Researcher: The target is a NIPSNAP family protein from Pseudomonadota: MILDHRTYQLRPDSLAAFLELYGREGLPIQKRHLGEPFGWFVSQDIGPLNQVVHMWKYRDLADREQRRAGLAADPDWQAYLKKASPLLVTMENKILRPAPFFDFA

The starting binder is a nanobody, numbered sequentially along its chain: EVKLVESGGGLVQPGGSLRLSCAASGFTFSKSTMGWYRQTPGKQRDLVADIRSSGNTFYGDSVKGRFTISRDNTKNTVYLQMNSLKPEDTAVYYCAAAPPGWDDYLYWGQGTQVTVSS

Co-folded model of the target and the binder:
């Protein structure tokens, strides 16, 4: 099992708009293709402002590629990205494997 | 401005071959992931193949062994060599790009028609 840990930086005036748009449009589409997020969080008051962190669980990199290809092909996702992309400054991800002492299952 | 322009589609008999090209501009091609998707009327687009900036490739199950994706970073062009074509391969083929800093396919071409029939 692997975890895709994603960090997006939003424009200072765009966090609330992004969260509303994502909750209404982006999240339902992602759930259809990726399943439930492992976690979804906001950093806005202390530490990095206007940042979101969300995580998605996959069996392996091949599983991630297949499910993300399905997401990319969805015209609803393409339409969402056109609305969402101007609100984003940067995106990064890390592919994580559990430490030997941690049962990630 | 980002542009993806597909070419090379057409009519071909079953068992035939075609080579699609996608010329890209407006982003750093050599550091981008490039992909080919296809769509039949009334259906969602399906992944055909993609190729990472590293050269690593991934193929949809229905085309493995018959299609080959490649890239030429000096020409900012991605290719799809399609061999042993079947009527089921009839579709509009779209080029897509995930530019540097993105792992979503942000840019899409207008598509090129491939028709496989006798």

Modeller: The structures and binding changes discussed here are all computed predictions, not experimental observations.

Researcher: In the binder's CDR3 loop, D103 forms salt bridges with target R6, R64 and R68, plus a backbone hydrogen bond to R68. Is D103→W harmful or helpful to the complex?

Modeller: Harmful, by prediction. The variant has no reliable docked position, probably because a bulky, neutral tryptophan cannot replace the negative charge among three arginines.

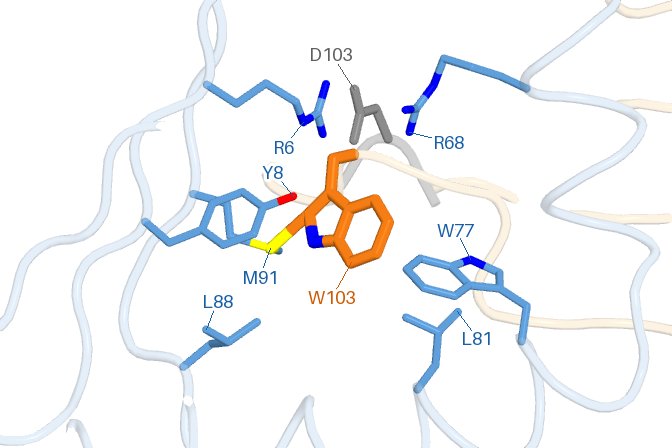
D103→W near target R6, R68, W77 and M91, with the old side chain in gray, the new one in orange and target residues in blue. Only one of the repeated predictions is pictured each time, with dashes for its possible hydrogen bonds; the text counts only contacts that most of the models share.

Researcher: Its CDR3 neighbour W102 rests against target S85, L88 and M91. Does the W102→Y variant bind more tightly than the starting design?

Modeller: No, predicted binding is weaker, and no clear binding mode emerges. Tyrosine's polar hydroxyl may be a poor match for this largely nonpolar patch.

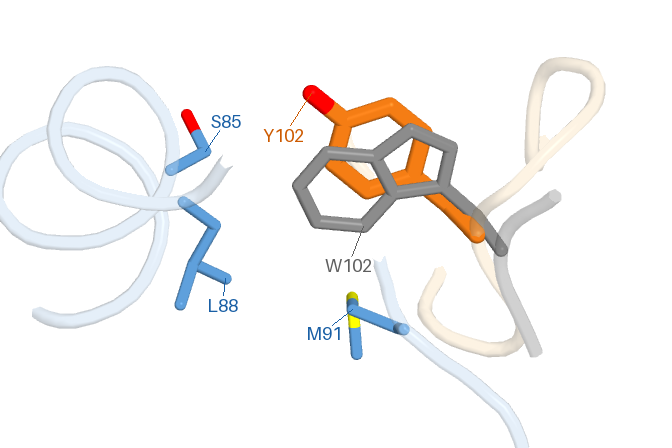
W102→Y beside target S85, L88 and M91.

Researcher: Suppose D103→A replaced the aspartate that pairs with the three target arginines. Would the nanobody become a poorer binder?

Modeller: Yes, a poorer one is expected, and its placement is uncertain. Alanine adds no bulk, which points to the missing charge as the likely problem.

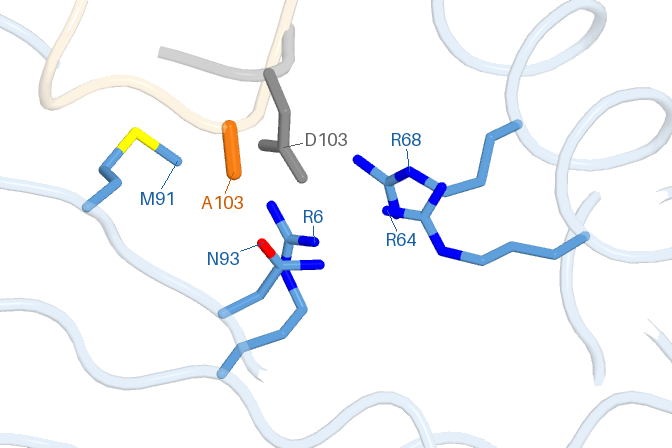
D103→A with target R6, R64 and R68.

Researcher: Should I prioritize W102→L, which changes the side chain lying on target S85, L88 and M91?

Modeller: No, deprioritize it; predicted binding falls, with no dependable arrangement of the complex. Leucine is hydrophobic but lacks a flat ring, so shape seems to matter here too.

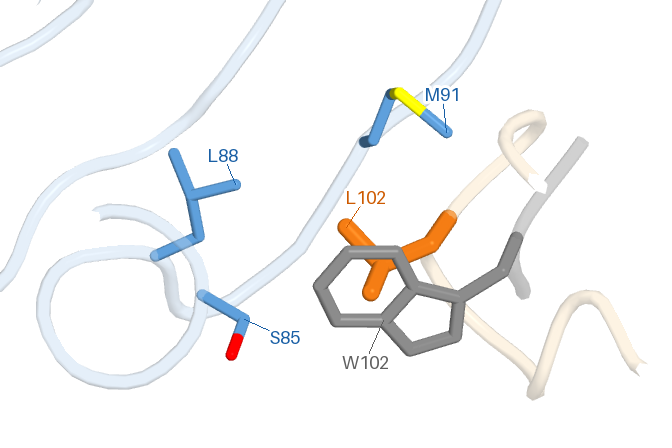
W102→L next to target S85, L88 and M91.

Researcher: Binder P99, also in CDR3, makes no lasting contact with the target. Does P99→R render the binder less effective?

Modeller: No, more effective in the model, so this variant becomes the template for further mutations. R99 hydrogen-bonds to the backbone of target S85 and L88 and to the S85 side chain. Binder W102 gains target Y8 and T90 while leaving S85, binder D103 gains target M91, and framework R45 loses target A73. Arginine's long reach and hydrogen-bond donors probably anchor the loop and help seat its neighbours.

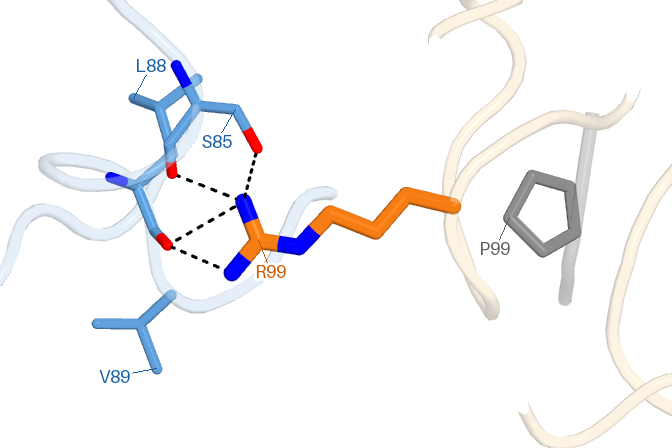
P99→R with target S85, L88 and V89.

Researcher: The template's R99 now bonds to target S85 and L88. What is your best estimate: does R99→Q strengthen, weaken or preserve binding?

Modeller: It weakens it, by this estimate. Q99 holds no steady contact, binder W102 loses target Y8 and T90, and binder D103 loses target M91. Glutamine can donate hydrogen bonds but may be too short to make these.

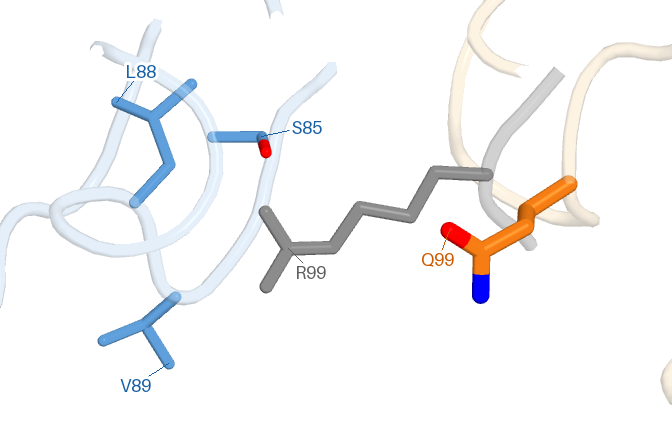
R99→Q near target S85, L88 and V89.

Researcher: In this template, W102 touches target Y8, L88, T90 and M91. Is W102→L harmful or helpful in that setting?

Modeller: It is predicted to be harmful, and the binder cannot be placed with confidence. Even with R99 present, leucine apparently cannot stand in for a broad aromatic face.

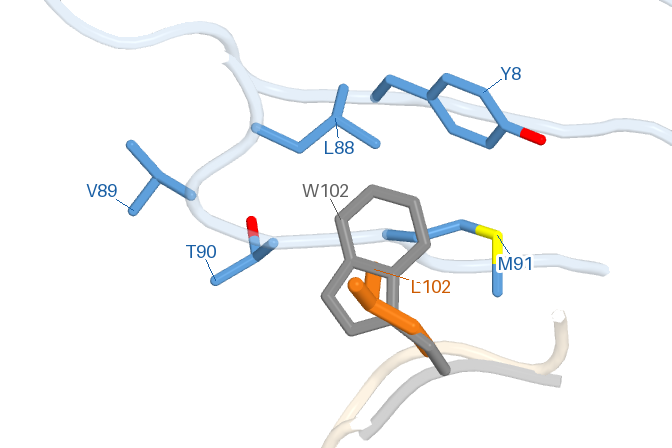
W102→L among target Y8, L88, T90 and M91.

Researcher: W102→F changes the ring that meets those same four target residues. Does this variant bind more tightly than the template?

Modeller: Yes, it is computed to bind more tightly, and F102 joins R99 in the template. Phenylalanine keeps target L88, T90 and M91, gives up Y8 and adds V89. A compact ring with no polar group seems to suit this stretch of the target.

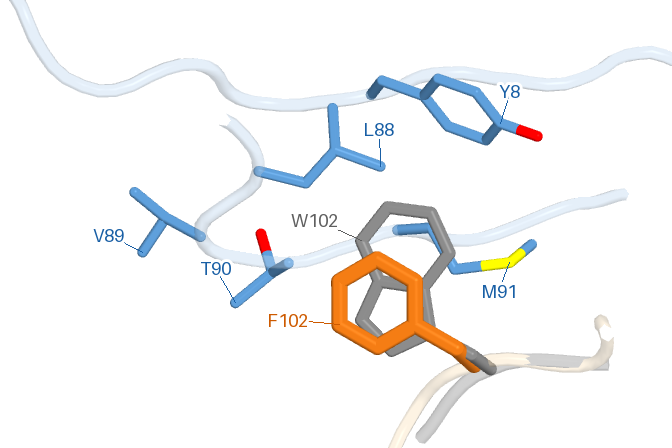
W102→F with target Y8, L88, V89, T90 and M91.

Researcher: Suppose R99→F replaced the arginine that hydrogen-bonds to target S85 and L88. Would that make a poorer binder?

Modeller: Yes, a far poorer one by prediction, with no convincing docking. The phenylalanine side chain has no hydrogen-bond donors, so it presumably cannot hold the target backbone as arginine does.

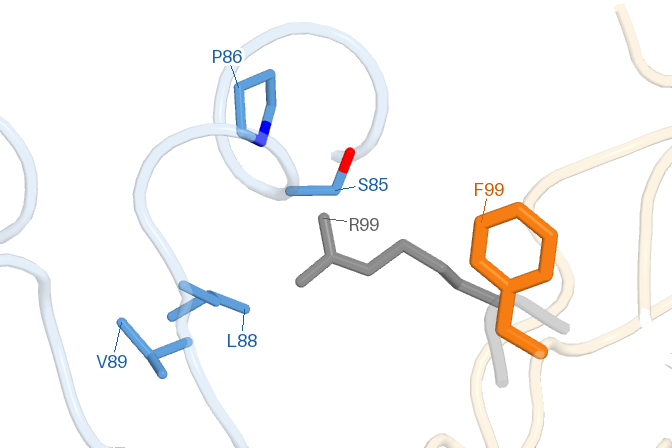
R99→F beside target S85, P86, L88 and V89.

Researcher: Binder D103 still pairs with target R6, R64 and R68 and also leans on M91. Should I prioritize D103→H?

Modeller: No; predicted binding falls sharply, and the bound geometry is unresolved. Histidine is polar but mostly neutral. Taken with tryptophan and alanine, it suggests that this site needs a negative charge.

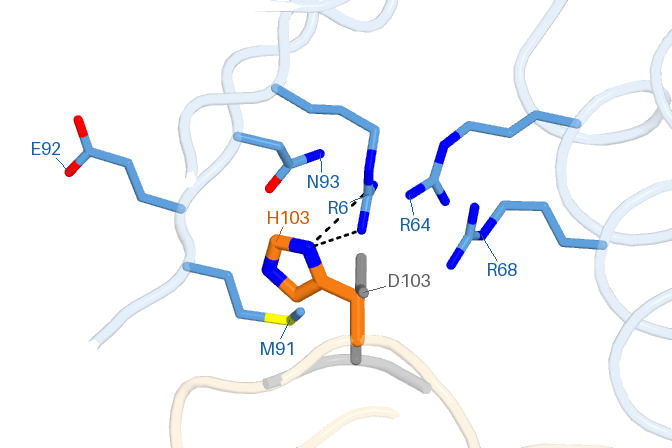
D103→H with target R6, R64, R68 and M91.

Researcher: The adjacent CDR3 aspartate, D104, forms a salt bridge with target R68 and touches L81. Does D104→Y make the binder less effective?

Modeller: No, it is predicted to be more effective, and the template now carries Y104 with R99 and F102. The tyrosine lies against target L81, S85 and L88 and hydrogen-bonds to S85, while framework Q44 picks up target A73. The broader packing and new bond probably outweigh the lost salt bridge, especially as binder D103 still pairs with target R68.

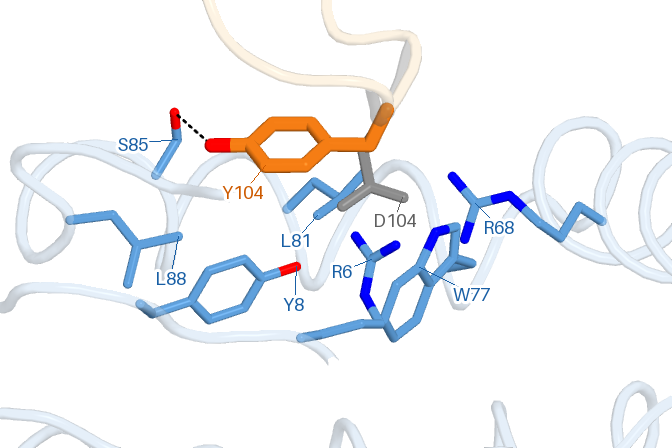
D104→Y near target R68, L81, S85 and L88.

Researcher: With binder R99 still bonded to target S85 and L88, would you estimate that R99→T strengthens, weakens or preserves binding?

Modeller: It weakens it greatly, by this estimate. T99, probably too short, has no stable contact. Binder F102 trades target T90 for S85, and binder D103 loses target M91. Binder Y104 hydrogen-bonds to target Y8 and Q30 instead of S85, but these new bonds apparently do not compensate.

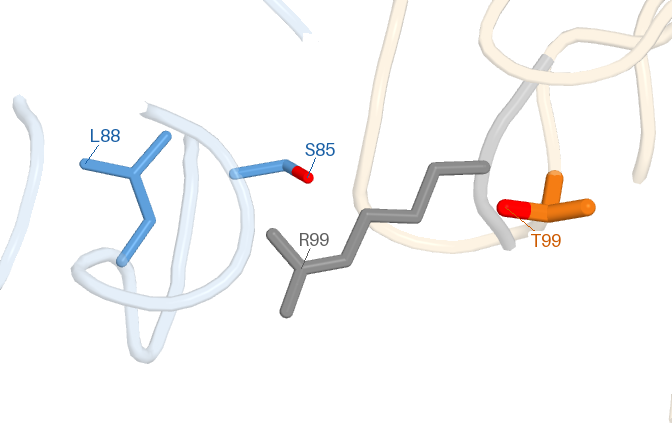
R99→T beside target S85 and L88.

Researcher: The template's F102 covers target L88, V89, T90 and M91. Is F102→H harmful or helpful?

Modeller: Very harmful, in the prediction. H102 retains only L88 and M91, and the binder shifts. Its Y104 gains target M91, but its Q44 loses target A73, its R99 loses the bond to target L88, and its D103 loses the bridge to target R64. A smaller, polar ring likely seats poorly and unsettles the surrounding interface.

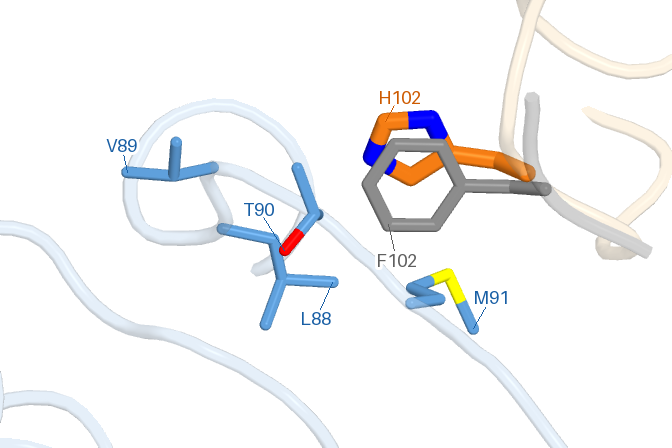
F102→H with target L88, V89, T90 and M91.

Researcher: Binder A98, early in CDR3, has no persistent target contact. Does the A98→P variant bind more tightly than the template?

Modeller: No, modelled binding is much weaker, with no trustworthy placement. Direct contacts do not explain this. Proline restricts the backbone and might distort the loop just before R99.

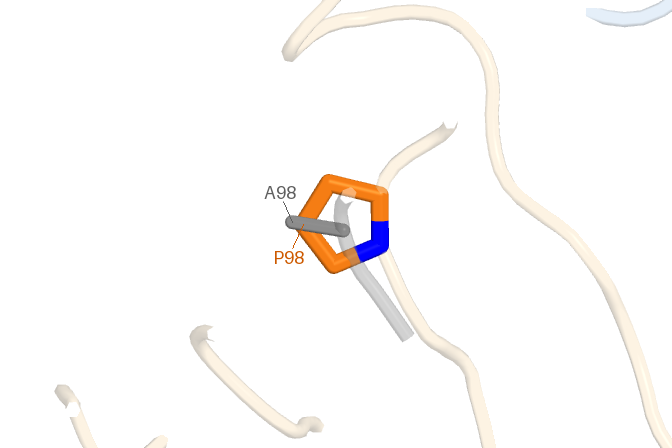
A98→P laid onto the template's pose, with no target residue close enough to be drawn.

Researcher: Further along CDR3, L106 sits against target L81 and S85. If L106→G were present, would the nanobody be a poorer binder?

Modeller: Yes, a much poorer one is predicted, and no well-defined complex emerges. Glycine removes the hydrophobic side chain and adds flexibility, either of which could be responsible.

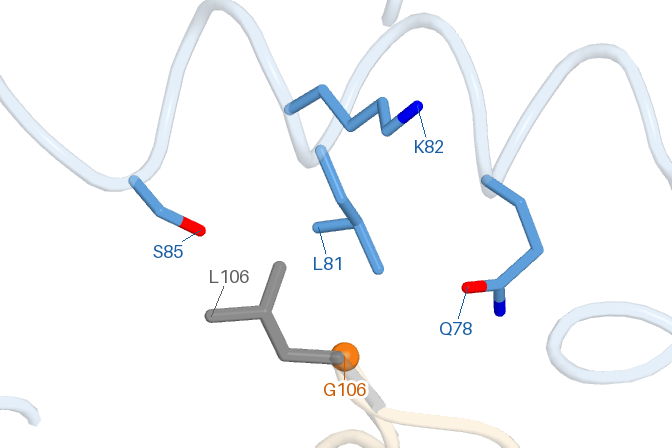
L106→G near target Q78, L81, K82 and S85.

Researcher: Should I prioritize R99→P, which exchanges the arginine bonded to target S85 and L88 for the starting residue?

Modeller: No, deprioritize it; computed binding drops steeply. P99 makes no consistent contact, and binder Y104 gains hydrogen bonds to target R6 and Y8. Binder F102 moves from target T90 to S85, while binder Q44 and D103 lose target A73 and M91, respectively. The loop appears to depend on arginine even with F102 and Y104 present.

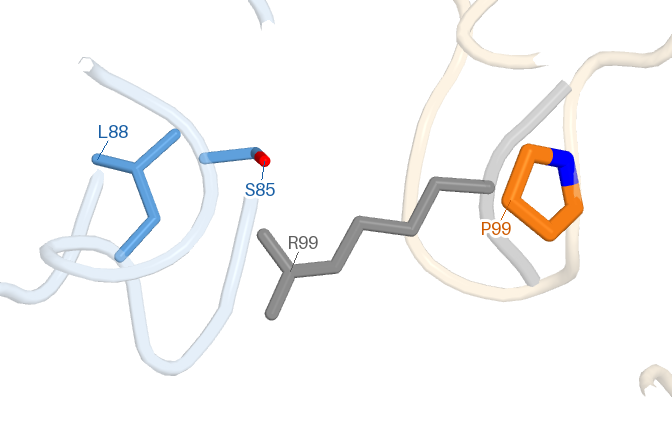
R99→P with target S85 and L88.

Researcher: Does F102→S, at the binder position spanning target L88 through M91, render the nanobody less effective?

Modeller: Yes, far less effective by prediction, and its position on the target is unclear. Small, polar serine probably leaves the patch without a hydrophobic partner.

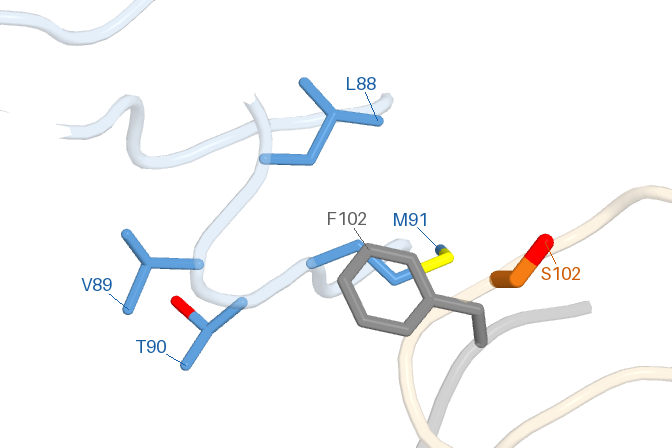
F102→S laid onto the template's pose, beside target L88, V89, T90 and M91.

Researcher: Binder L106 contacts target L81 and S85. Could you estimate whether L106→T strengthens, weakens or preserves binding?

Modeller: It weakens it substantially, by this estimate. T106 only grazes target S85, and binder Y104 no longer packs against that serine. Like glycine, threonine seems to lack the nonpolar reach needed to meet the target helix.

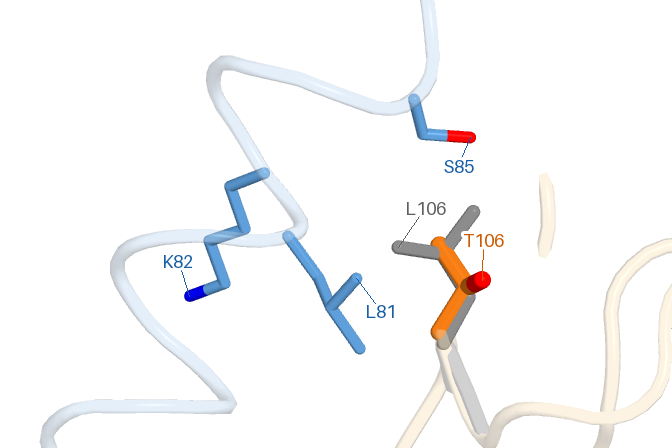
L106→T next to target L81, K82 and S85.

Researcher: Which design comes out best overall?

Modeller: The template carrying P99→R+W102→F+D104→Y. It is predicted to bind far better than the starting nanobody, though confidence in its modelled interface is only moderate.

Its sequence is: EVKLVESGGGLVQPGGSLRLSCAASGFTFSKSTMGWYRQTPGKQRDLVADIRSSGNTFYGDSVKGRFTISRDNTKNTVYLQMNSLKPEDTAVYYCAAARPGFDYYLYWGQGTQVTVSS

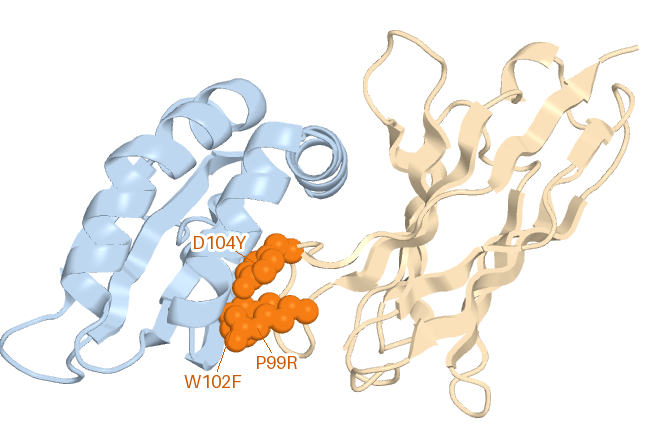
The whole final complex, with the target in pale blue, the binder in pale orange and the side chains that differ from the start as orange spheres.

Researcher: What does this target want from a binder?

Modeller: The predictions favor a CDR3 that meets both a cluster of positive charges and the largely nonpolar surface beside it. At binder position 103, they favor aspartate facing target R6, R64 and R68. At 104, tyrosine does better than a second aspartate, joining binder L106 against the target helix at L81 and S85. At 99, they favor arginine, which can reach the backbone of target S85 and L88. At 102, they favor a nonpolar aromatic ring over target L88 through M91, with phenylalanine ahead of tryptophan.

Outside that loop, binder R52 and F58 meet target E65, and framework residues rest on target A69, A73 and Q78. No variant changes these binder positions, so their preferences remain open.

The predictions argue against removing the charge at binder position 103, replacing the arginine at 99, putting a polar or nonaromatic side chain at 102, shortening the leucine at 106, or introducing proline at 98.